How does a small helical protein grip a surface that is oily in some places and charged in others? This site, on an outer membrane protein from Granulibacter bethesdensis, mixes aromatic rings with amides, acids and bases. Covering a ring is usually favorable, but a polar group stripped of its water needs a new partner.

The target sequence: MQTMTRVDRNGFDRTGRFRSFGQRMAGILSVAGLLLLTACFHHPAQNYFIFFAPDASQPKADSLPILKVAVTYAKDHPDQNIIVVGYTDPVGSAKDNHDLSEERADTIRKDLIKAGIPQARITARGHGQTQPEWNNQESRRVEIRFEHP

The starting design, a 79-residue minibinder: DEKLLKELKKRFPPRRAYIIFVIAQNVKDQKKKAEALKDDPDSPEAKEINLIINILYEQLMNMVGDDKKAKKAIKEYLQ

The predicted pose of the binder on its target:
């Protein structure tokens, strides 16, 4: 048979050991490689928090530099889509809190677009109120989540 | 990384521990950028990164409060 062992230079050298081509495939495409791929799908590539005062739909002033960091990251990673999720604390009605969380997310979406991020990369939604066990200040936020390509 | 999150979960509710952990990661990322600029520390870029680090670190410490063990774990993570 053709012993151009380069036969599969990609894959082999079976000088008397050709029957090992299955081992070669198994060894190269191991479970470890698959596990790494699945792990990537479970975590965002990056995440940033923007905080808000009570009833405000505009970010607190000290979150504006963090928004700038998020914009810089977005420009450095044009292949990552962006999920923007707004939250409120549990004070008030669930409907008003859902509406406010939508406004907060939309404010940040508009800020990203104004900074030059393509609208097609951005999905924005309101989550509504956070669970009661959270600190109210920490609940009043937008999360900017970057997806793996 | 996962070690810090496990330590924080011992001291805070799981979702709060996660937020603290993400902000700590943000600080670490910015400190890495600042290290890349160590030969030009007075540049506008380096000054801006250090301002961001201070803002994030203040947010982190406010969330941790007076929990000394959590503060120690975070400082070790950021070294």
């Amino acid at each position: 048979m053709q012993t151009m062992t380069r036969v599969d230079r990609n894959g082999f050298d079976r000088t008397g050991r050709f029957r090992s081509f299955g081992q070669r495939m198994a060894g190269i495409l191991s479970v470890a490689g698959l596990l790494l791929l699945t792990a990537c799908f479970h975590h965002p590539a990056q995440n940033y928090f923007i905080f808000f005062a009570p009833d405000a739909s505009q970010p607190k002033a000290d979150s504006l530099p963090i928004l700038k960091v998020a914009v810089t990251y977005a420009k450095d990673h044009p292949d990552q889509n962006i999920i923007v999720v707004g939250y409120t604390d549990p004070v008030g009605s669930a409907k008003d809190n859902h509406d406010l969380s939508e406004e907060r997310a939309d404010t940040i979406r508009k800020d990203l677009i104004k900074a030059g991020i393509p609208q097609a990369r951005i999905t924005a939604r309101g989550h509504g109120q956070t669970q009661p066990e959270w600190n109210n200040q920490e609940s009043r936020r937008v999360e900017i989540r970057f997806e793996h390509p | 990384d996962e070690k810090l999150l496990k330590e924080l979960k011992k001291r805070f509710p799981p979702r709060r521990a996660y937020i603290i952990f993400v902000i700590a990661q943000n600080v670490k990322d910015q400190k890495k950028k600042a290290e890349a600029l160590k030969d030009d520390p007075d540049s506008p870029e380096a000054k801006e990164i250090n301002l961001i680090i201070n803002i994030l670190y203040e947010q982190l410490m406010n969330m941790v409060g007076d929990d000394k063990k959590a503060k120690k774990a975070i400082k070790e993570y950021l070294q």

Every structure and binding effect here is computed, and none is measured. The binder meets the target with its second and third helices. Each variant is made from, and compared with, the best design so far, called the parent sequence. Residues belong to the binder unless marked as the target's.

Is Asn26Leu + Glu48Ser + Ile52Arg likely to gain or lose affinity?

Result: It is predicted to lose a great deal. In the parent sequence, Asn26 hydrogen-bonds to target Gln46 and the backbone of target Asn47, Glu48 pairs with target Lys68, and Ile52 rests on target Val69. The variant has no reliable placement, plausibly because it removes polar partners and puts a charge on an oily spot.

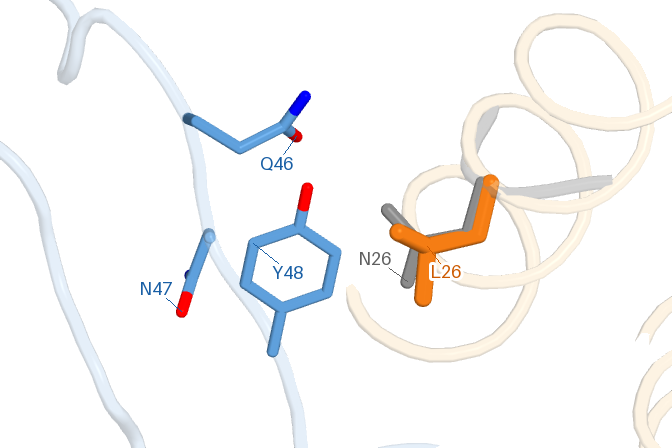
Asn26Leu overlaid on the parent pose, with the old side chain gray, the new one orange and target Gln46, Asn47 and Tyr48 blue. These views use one predicted model apiece and draw its polar contacts as dashes; the description keeps to bonds found in a majority of the models.

Should Ile19Tyr + Val22Phe + Ile52Leu be avoided?

Result: Yes, predicted binding drops sharply. Tyr19 adds a hydrogen bond to target Glu143 and Leu52 reaches more of a target helix, but Phe22 leaves target Phe49, and Asn26 loses its bond to target Gln46. The larger rings may disturb how the second helix sits.

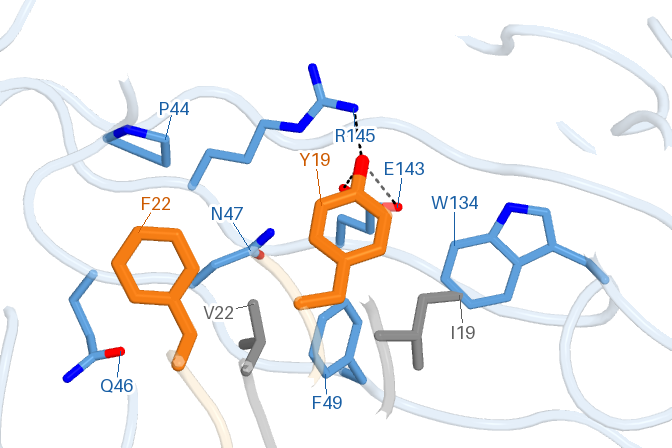
Ile19Tyr + Val22Phe beside target Asn47, Phe49, Trp134 and Glu143.

Will the target be bound less tightly after Arg15Glu + Glu48Phe + Asn62Asp?

Result: No, more tightly in the model, and this becomes the parent sequence. Arg15 sat near another positive charge, target Arg141, where Glu15 now forms a salt bridge. Phe48 trades a salt bridge for packing across target Pro65, Lys68 and Val69, while Asp62 only grazes target Gln137. No single change can claim the gain.

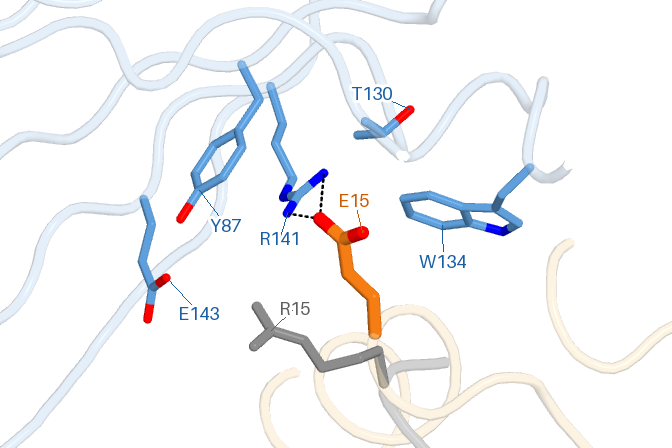
Arg15Glu near target Trp134 and Arg141.

Is Glu15Leu + Leu56Gly an upgrade over the parent sequence?

Result: No, it is a large predicted downgrade. Leu15 still touches target Trp134 but cannot pair with target Arg141. Gly56 gives up the contact with target Ile66, and glycine may also loosen the third helix.

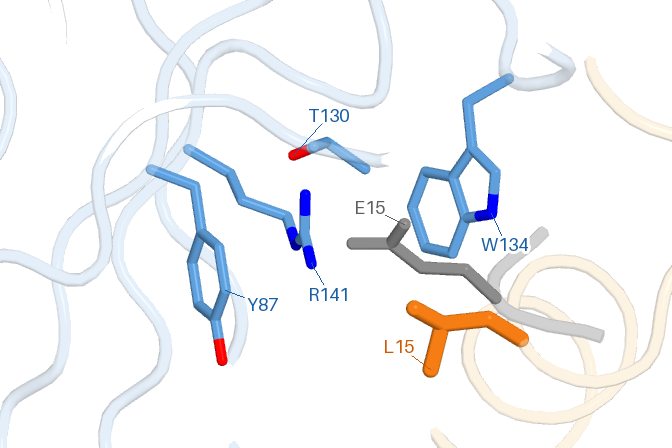
Glu15Leu near target Trp134 and Arg141.

What is the call on Asp29Glu + Lys32Ala + Met63Ile: keep, cut or indifferent?

Result: Keep; computed binding improves, and all three carry forward. The longer Glu29 retains a hydrogen bond to target Gln46 and adds one to target Tyr48. Ala32 stays off the interface, and Ile63 lies against target Glu138 as methionine did. The extra reach may help, though it is not tested alone.

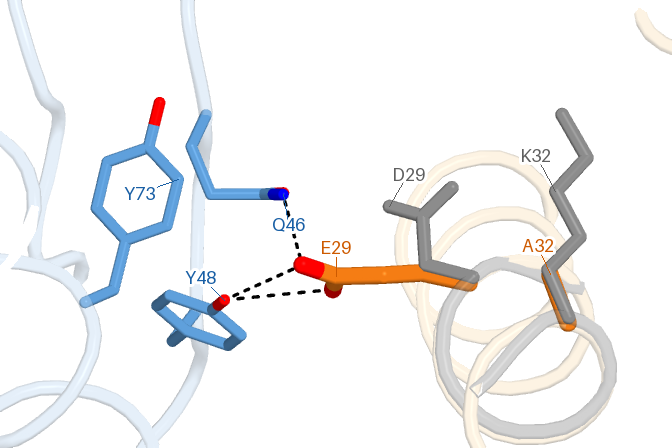
Asp29Glu + Lys32Ala with target Gln46, Tyr48 and Tyr73.

Is affinity likely to rise or fall with Glu15Asp + Ile23Lys + Asn26Gln?

Result: It is expected to fall steeply. Gln26 preserves asparagine's hydrogen bonds, but the binder shifts. Asp15 loses the bridge to target Arg141, and Lys23 lets go of target Phe51 while bringing a charge to an aromatic patch, probably a poor match.

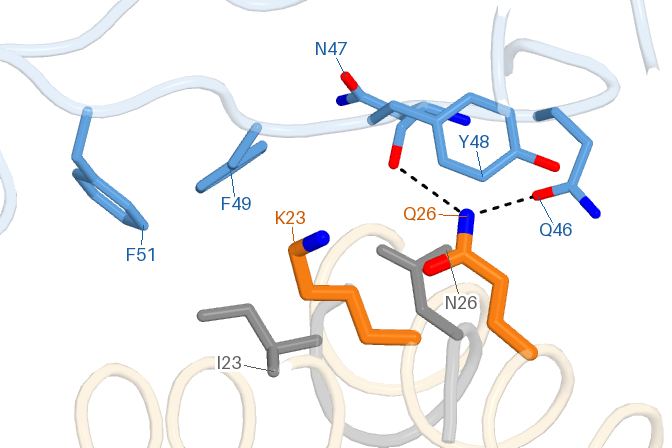
Asn26Gln + Ile23Lys along target Gln46, Asn47, Phe49 and Phe51.

Should Glu15Asp + Ile19Ala + Ile55Phe be avoided?

Result: Yes, modelled binding drops heavily, with no dependable bound structure. Alanine likely cannot fill the space of Ile19 against target Phe49, Glu138 and Arg141. Phenylalanine may be too bulky where Ile55 meets target Asp62, Pro65 and Ile66.

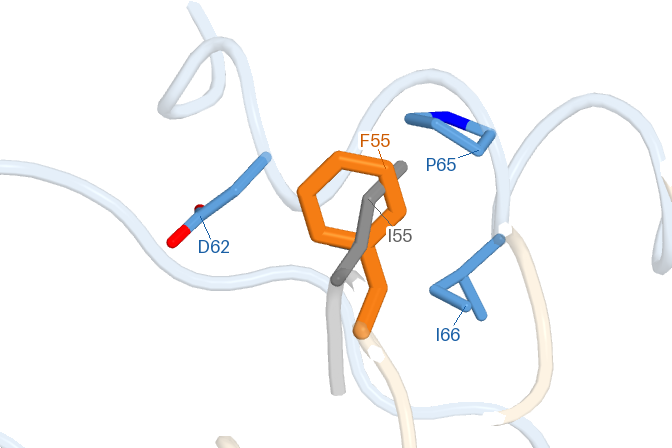
Ile55Phe with target Asp62, Pro65 and Ile66.

Will the grip be looser after Glu15Ile + Ile23Met + Gln59Trp?

Result: Yes, it is predicted to be much looser. Met23 keeps its aromatic neighbors, and Trp59 spreads beyond target Phe51 to hydrogen-bond with target Asp62. Yet the binder shifts, position 15 loses its salt bridge, and Ile55 leaves target Ile66. Making room for tryptophan may cost more than it earns.

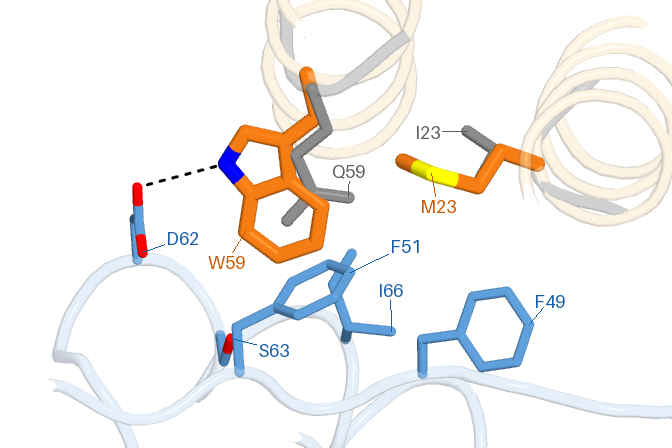
Gln59Trp + Ile23Met near target Phe49, Phe51, Asp62 and Ile66, with the old binder overlaid on the new pose.

Is Glu15Trp + Arg16Asn + Val22His an upgrade?

Result: No, it is a computed downgrade. Trp15 and His22 gain contacts with target Tyr87 and Pro44 respectively. However, the bridge to target Arg141 disappears, and Asn16 offers target Glu138 only a hydrogen bond where arginine supplied an opposite charge.

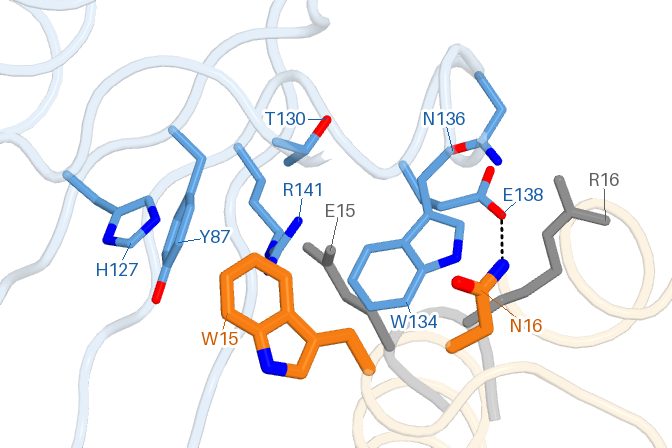
Glu15Trp + Arg16Asn among target Tyr87, Trp134, Glu138 and Arg141.

Keep, cut or indifferent for Glu15Arg + Glu29Asp + Phe48Glu?

Result: Indifferent; predicted binding is about flat, and the parent sequence stays. These reversions put Arg15 back beside target Arg141, drop the bond to target Tyr48 and restore the bridge to target Lys68. Their effects may cancel, or these positions may matter less than their contacts suggest.

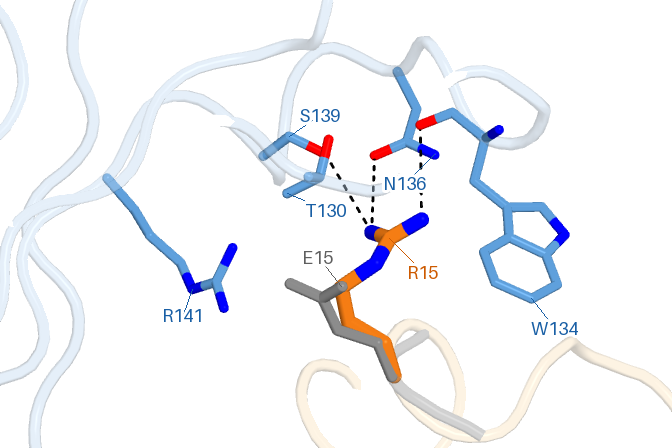
Glu15Arg near target Trp134 and Arg141.

Is Tyr18Trp + Ile19Ser + Asn26Trp likely to gain or lose affinity?

Result: A large loss is predicted, and the binder's position becomes uncertain. Tyr18 and Asn26 both hydrogen-bond to target Asn47 in the parent sequence, and bulky tryptophans probably cannot copy that geometry. Serine also removes most of the nonpolar surface at position 19.

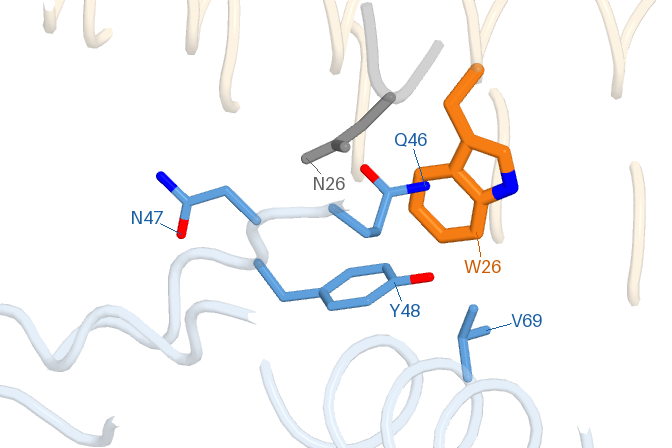
Asn26Trp with target Gln46, Asn47, Tyr48 and Val69.

Should Ile19His + Asn26Tyr be avoided?

Result: Yes, computed binding falls a long way, and no convincing complex emerges. Histidine puts a polar ring where isoleucine covered target Phe49, and tyrosine is likely too long to bond to the backbone of target Asn47.

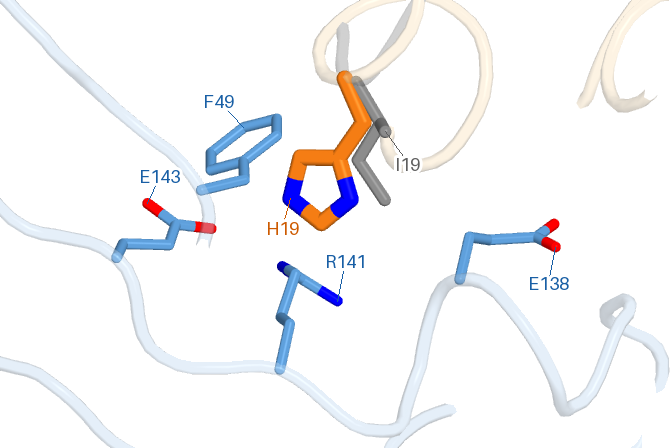
Ile19His overlaid on the parent pose, near target Phe49, Glu138 and Arg141.

Will the target be held less tightly after Glu15Ala + Arg16Asn + Leu56Ile?

Result: Yes, far less tightly by prediction, with no trustworthy pose. The charged partners of target Arg141 and Glu138 go together. Isoleucine, branching closer to the backbone, may also fit target Ile66 less well than Leu56.

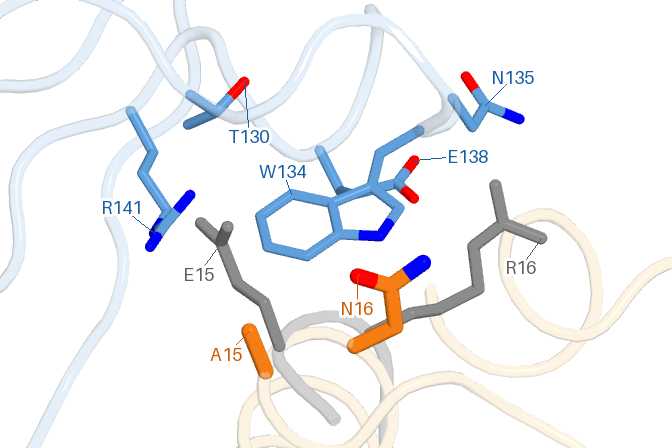
Arg16Asn + Glu15Ala overlaid on the parent pose, near target Trp134, Glu138 and Arg141.

Is Tyr18Arg + Val27Ala an upgrade over the parent sequence?

Result: Yes, it is a predicted upgrade, and both changes carry forward. Arg18 exchanges a hydrogen bond to target Asn47 for a salt bridge with target Glu143, despite lying near target Arg141 and Arg145. Position 27 makes no lasting contact either way. Elsewhere, Ile19 regains target Trp134 and Leu51 meets target Pro65, so better seating may contribute.

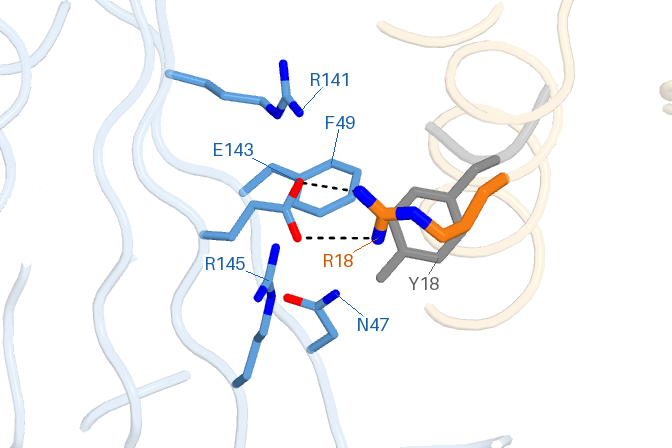
Tyr18Arg among target Asn47, Arg141, Glu143 and Arg145.

What is the call on Ile19Met + Val22Tyr + Ile52Val?

Result: Indifferent; modelled binding hardly moves, so the parent sequence stands. Met19 picks up target Phe51, and Tyr22 adds target Pro44 while keeping target Phe49. The smaller Val52 loses target Ile66 and Arg18 loses its bridge, so gains and losses may balance.

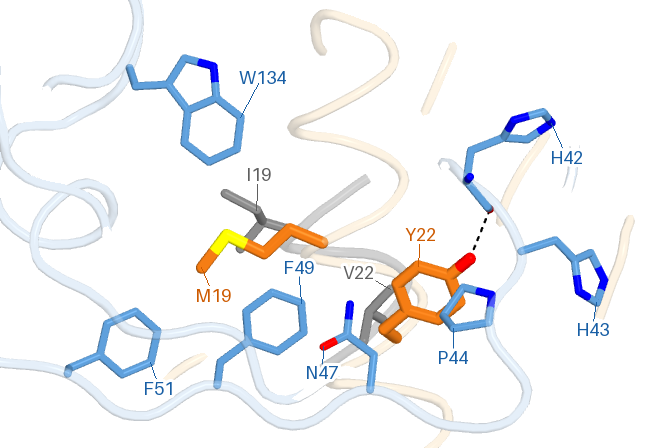
Ile19Met + Val22Tyr beside target Pro44, Phe49, Phe51 and Trp134.

Is affinity likely to rise or fall with Arg16Lys + Phe48Lys + Ile63Tyr?

Result: It is expected to fall sharply. Lys16 still pairs with target Glu138 and Tyr63 adds target Phe51, but Lys48 abandons phenylalanine's packing, perhaps repelled by target Lys68. Leu51 and Ile52 also lose contacts on that target helix.

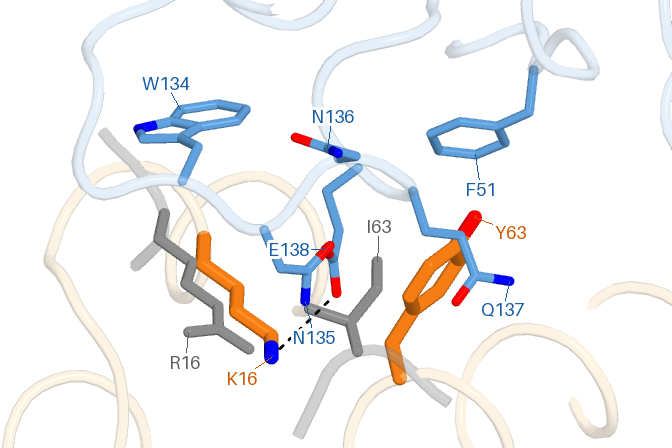
Arg16Lys + Ile63Tyr near target Phe51, Trp134 and Glu138.

Should Glu15Asp + Leu51Ser be avoided?

Result: Not necessarily; it is predicted to be roughly neutral, though it is not carried forward. Asp15 loses the bridge to target Arg141, and Ser51 no longer touches target Pro65. Neither contact appears essential in this parent sequence.

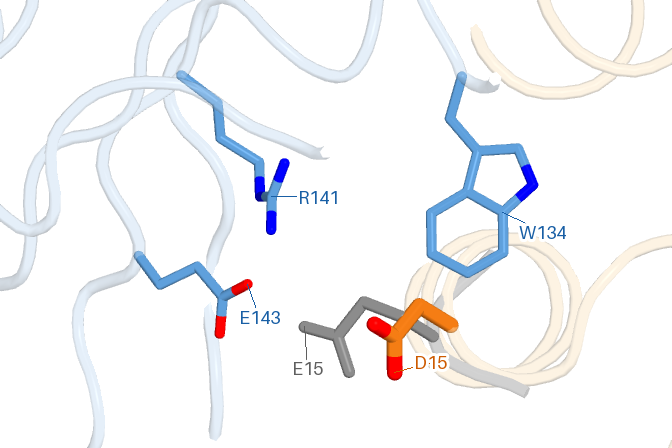
Glu15Asp with target Trp134, Arg141 and Glu143.

Will the target be bound less tightly after Arg16Lys + Asn26Phe + Ile52His?

Result: Yes, much less tightly in the model, which cannot place the binder with confidence. Phenylalanine's ring cannot replace the bond from Asn26 to the backbone of target Asn47. Histidine probably suits target Pro65, Ile66 and Val69 less well than oily Ile52.

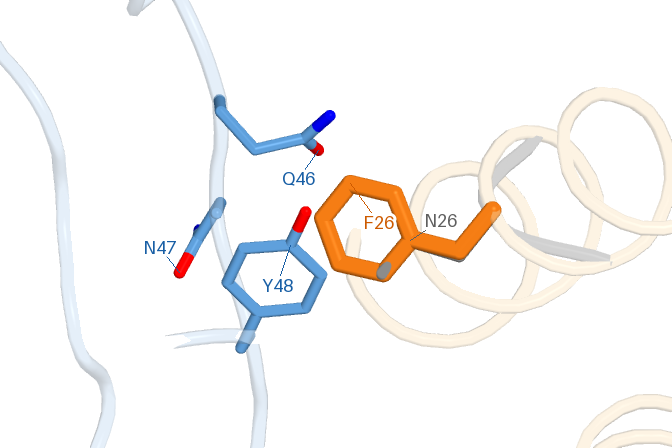
Asn26Phe overlaid on the parent pose, beside target Gln46, Asn47 and Tyr48.

The best design overall carries Arg15Glu + Tyr18Arg + Val27Ala + Asp29Glu + Lys32Ala + Glu48Phe + Asn62Asp + Met63Ile. It is predicted to bind far better than the start, with a confidently modelled interface.

Its sequence: DEKLLKELKKRFPPERARIIFVIAQNAKEQKAKAEALKDDPDSPEAKFINLIINILYEQLMDIVGDDKKAKKAIKEYLQ

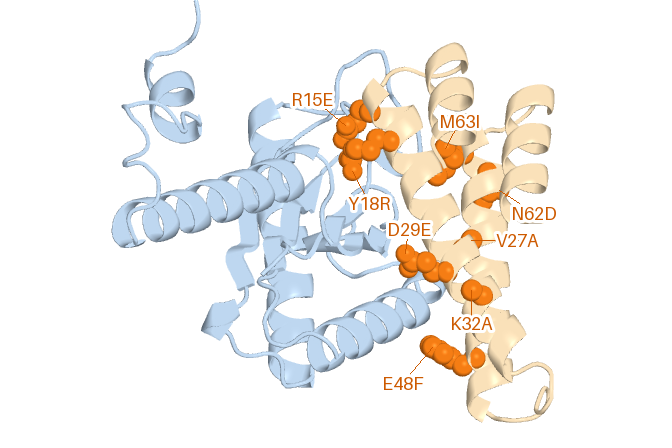
The final complex, with the target pale blue, the binder pale orange and side chains that differ from the start as orange spheres.

What does this target want? The predictions favor a nonpolar center of moderately sized side chains. Ile19, Val22 and Ile23 cover the patch around target Phe49, while Ile52, Ile55 and Leu56 meet the target helix bearing Pro65, Ile66 and Val69. Next to this center they favor a short amide, Asn26, bonded to the target backbone. Every variant replacing it fares far worse, although none changes it alone.

Around the charged patch, the predictions favor Arg16 facing target Glu138, and the best design pairs Arg18 with target Glu143 and Glu15 with target Arg141. Position 15 appears more forgiving, position 29 accepts either acid, and position 48 accepts phenylalanine or glutamate. Because the changes come in groups, the warnings are inferences: avoid small or polar residues at 19, oily or aromatic ones at 26, lysine at 23 or 48, arginine or histidine at 52, and glycine at 56.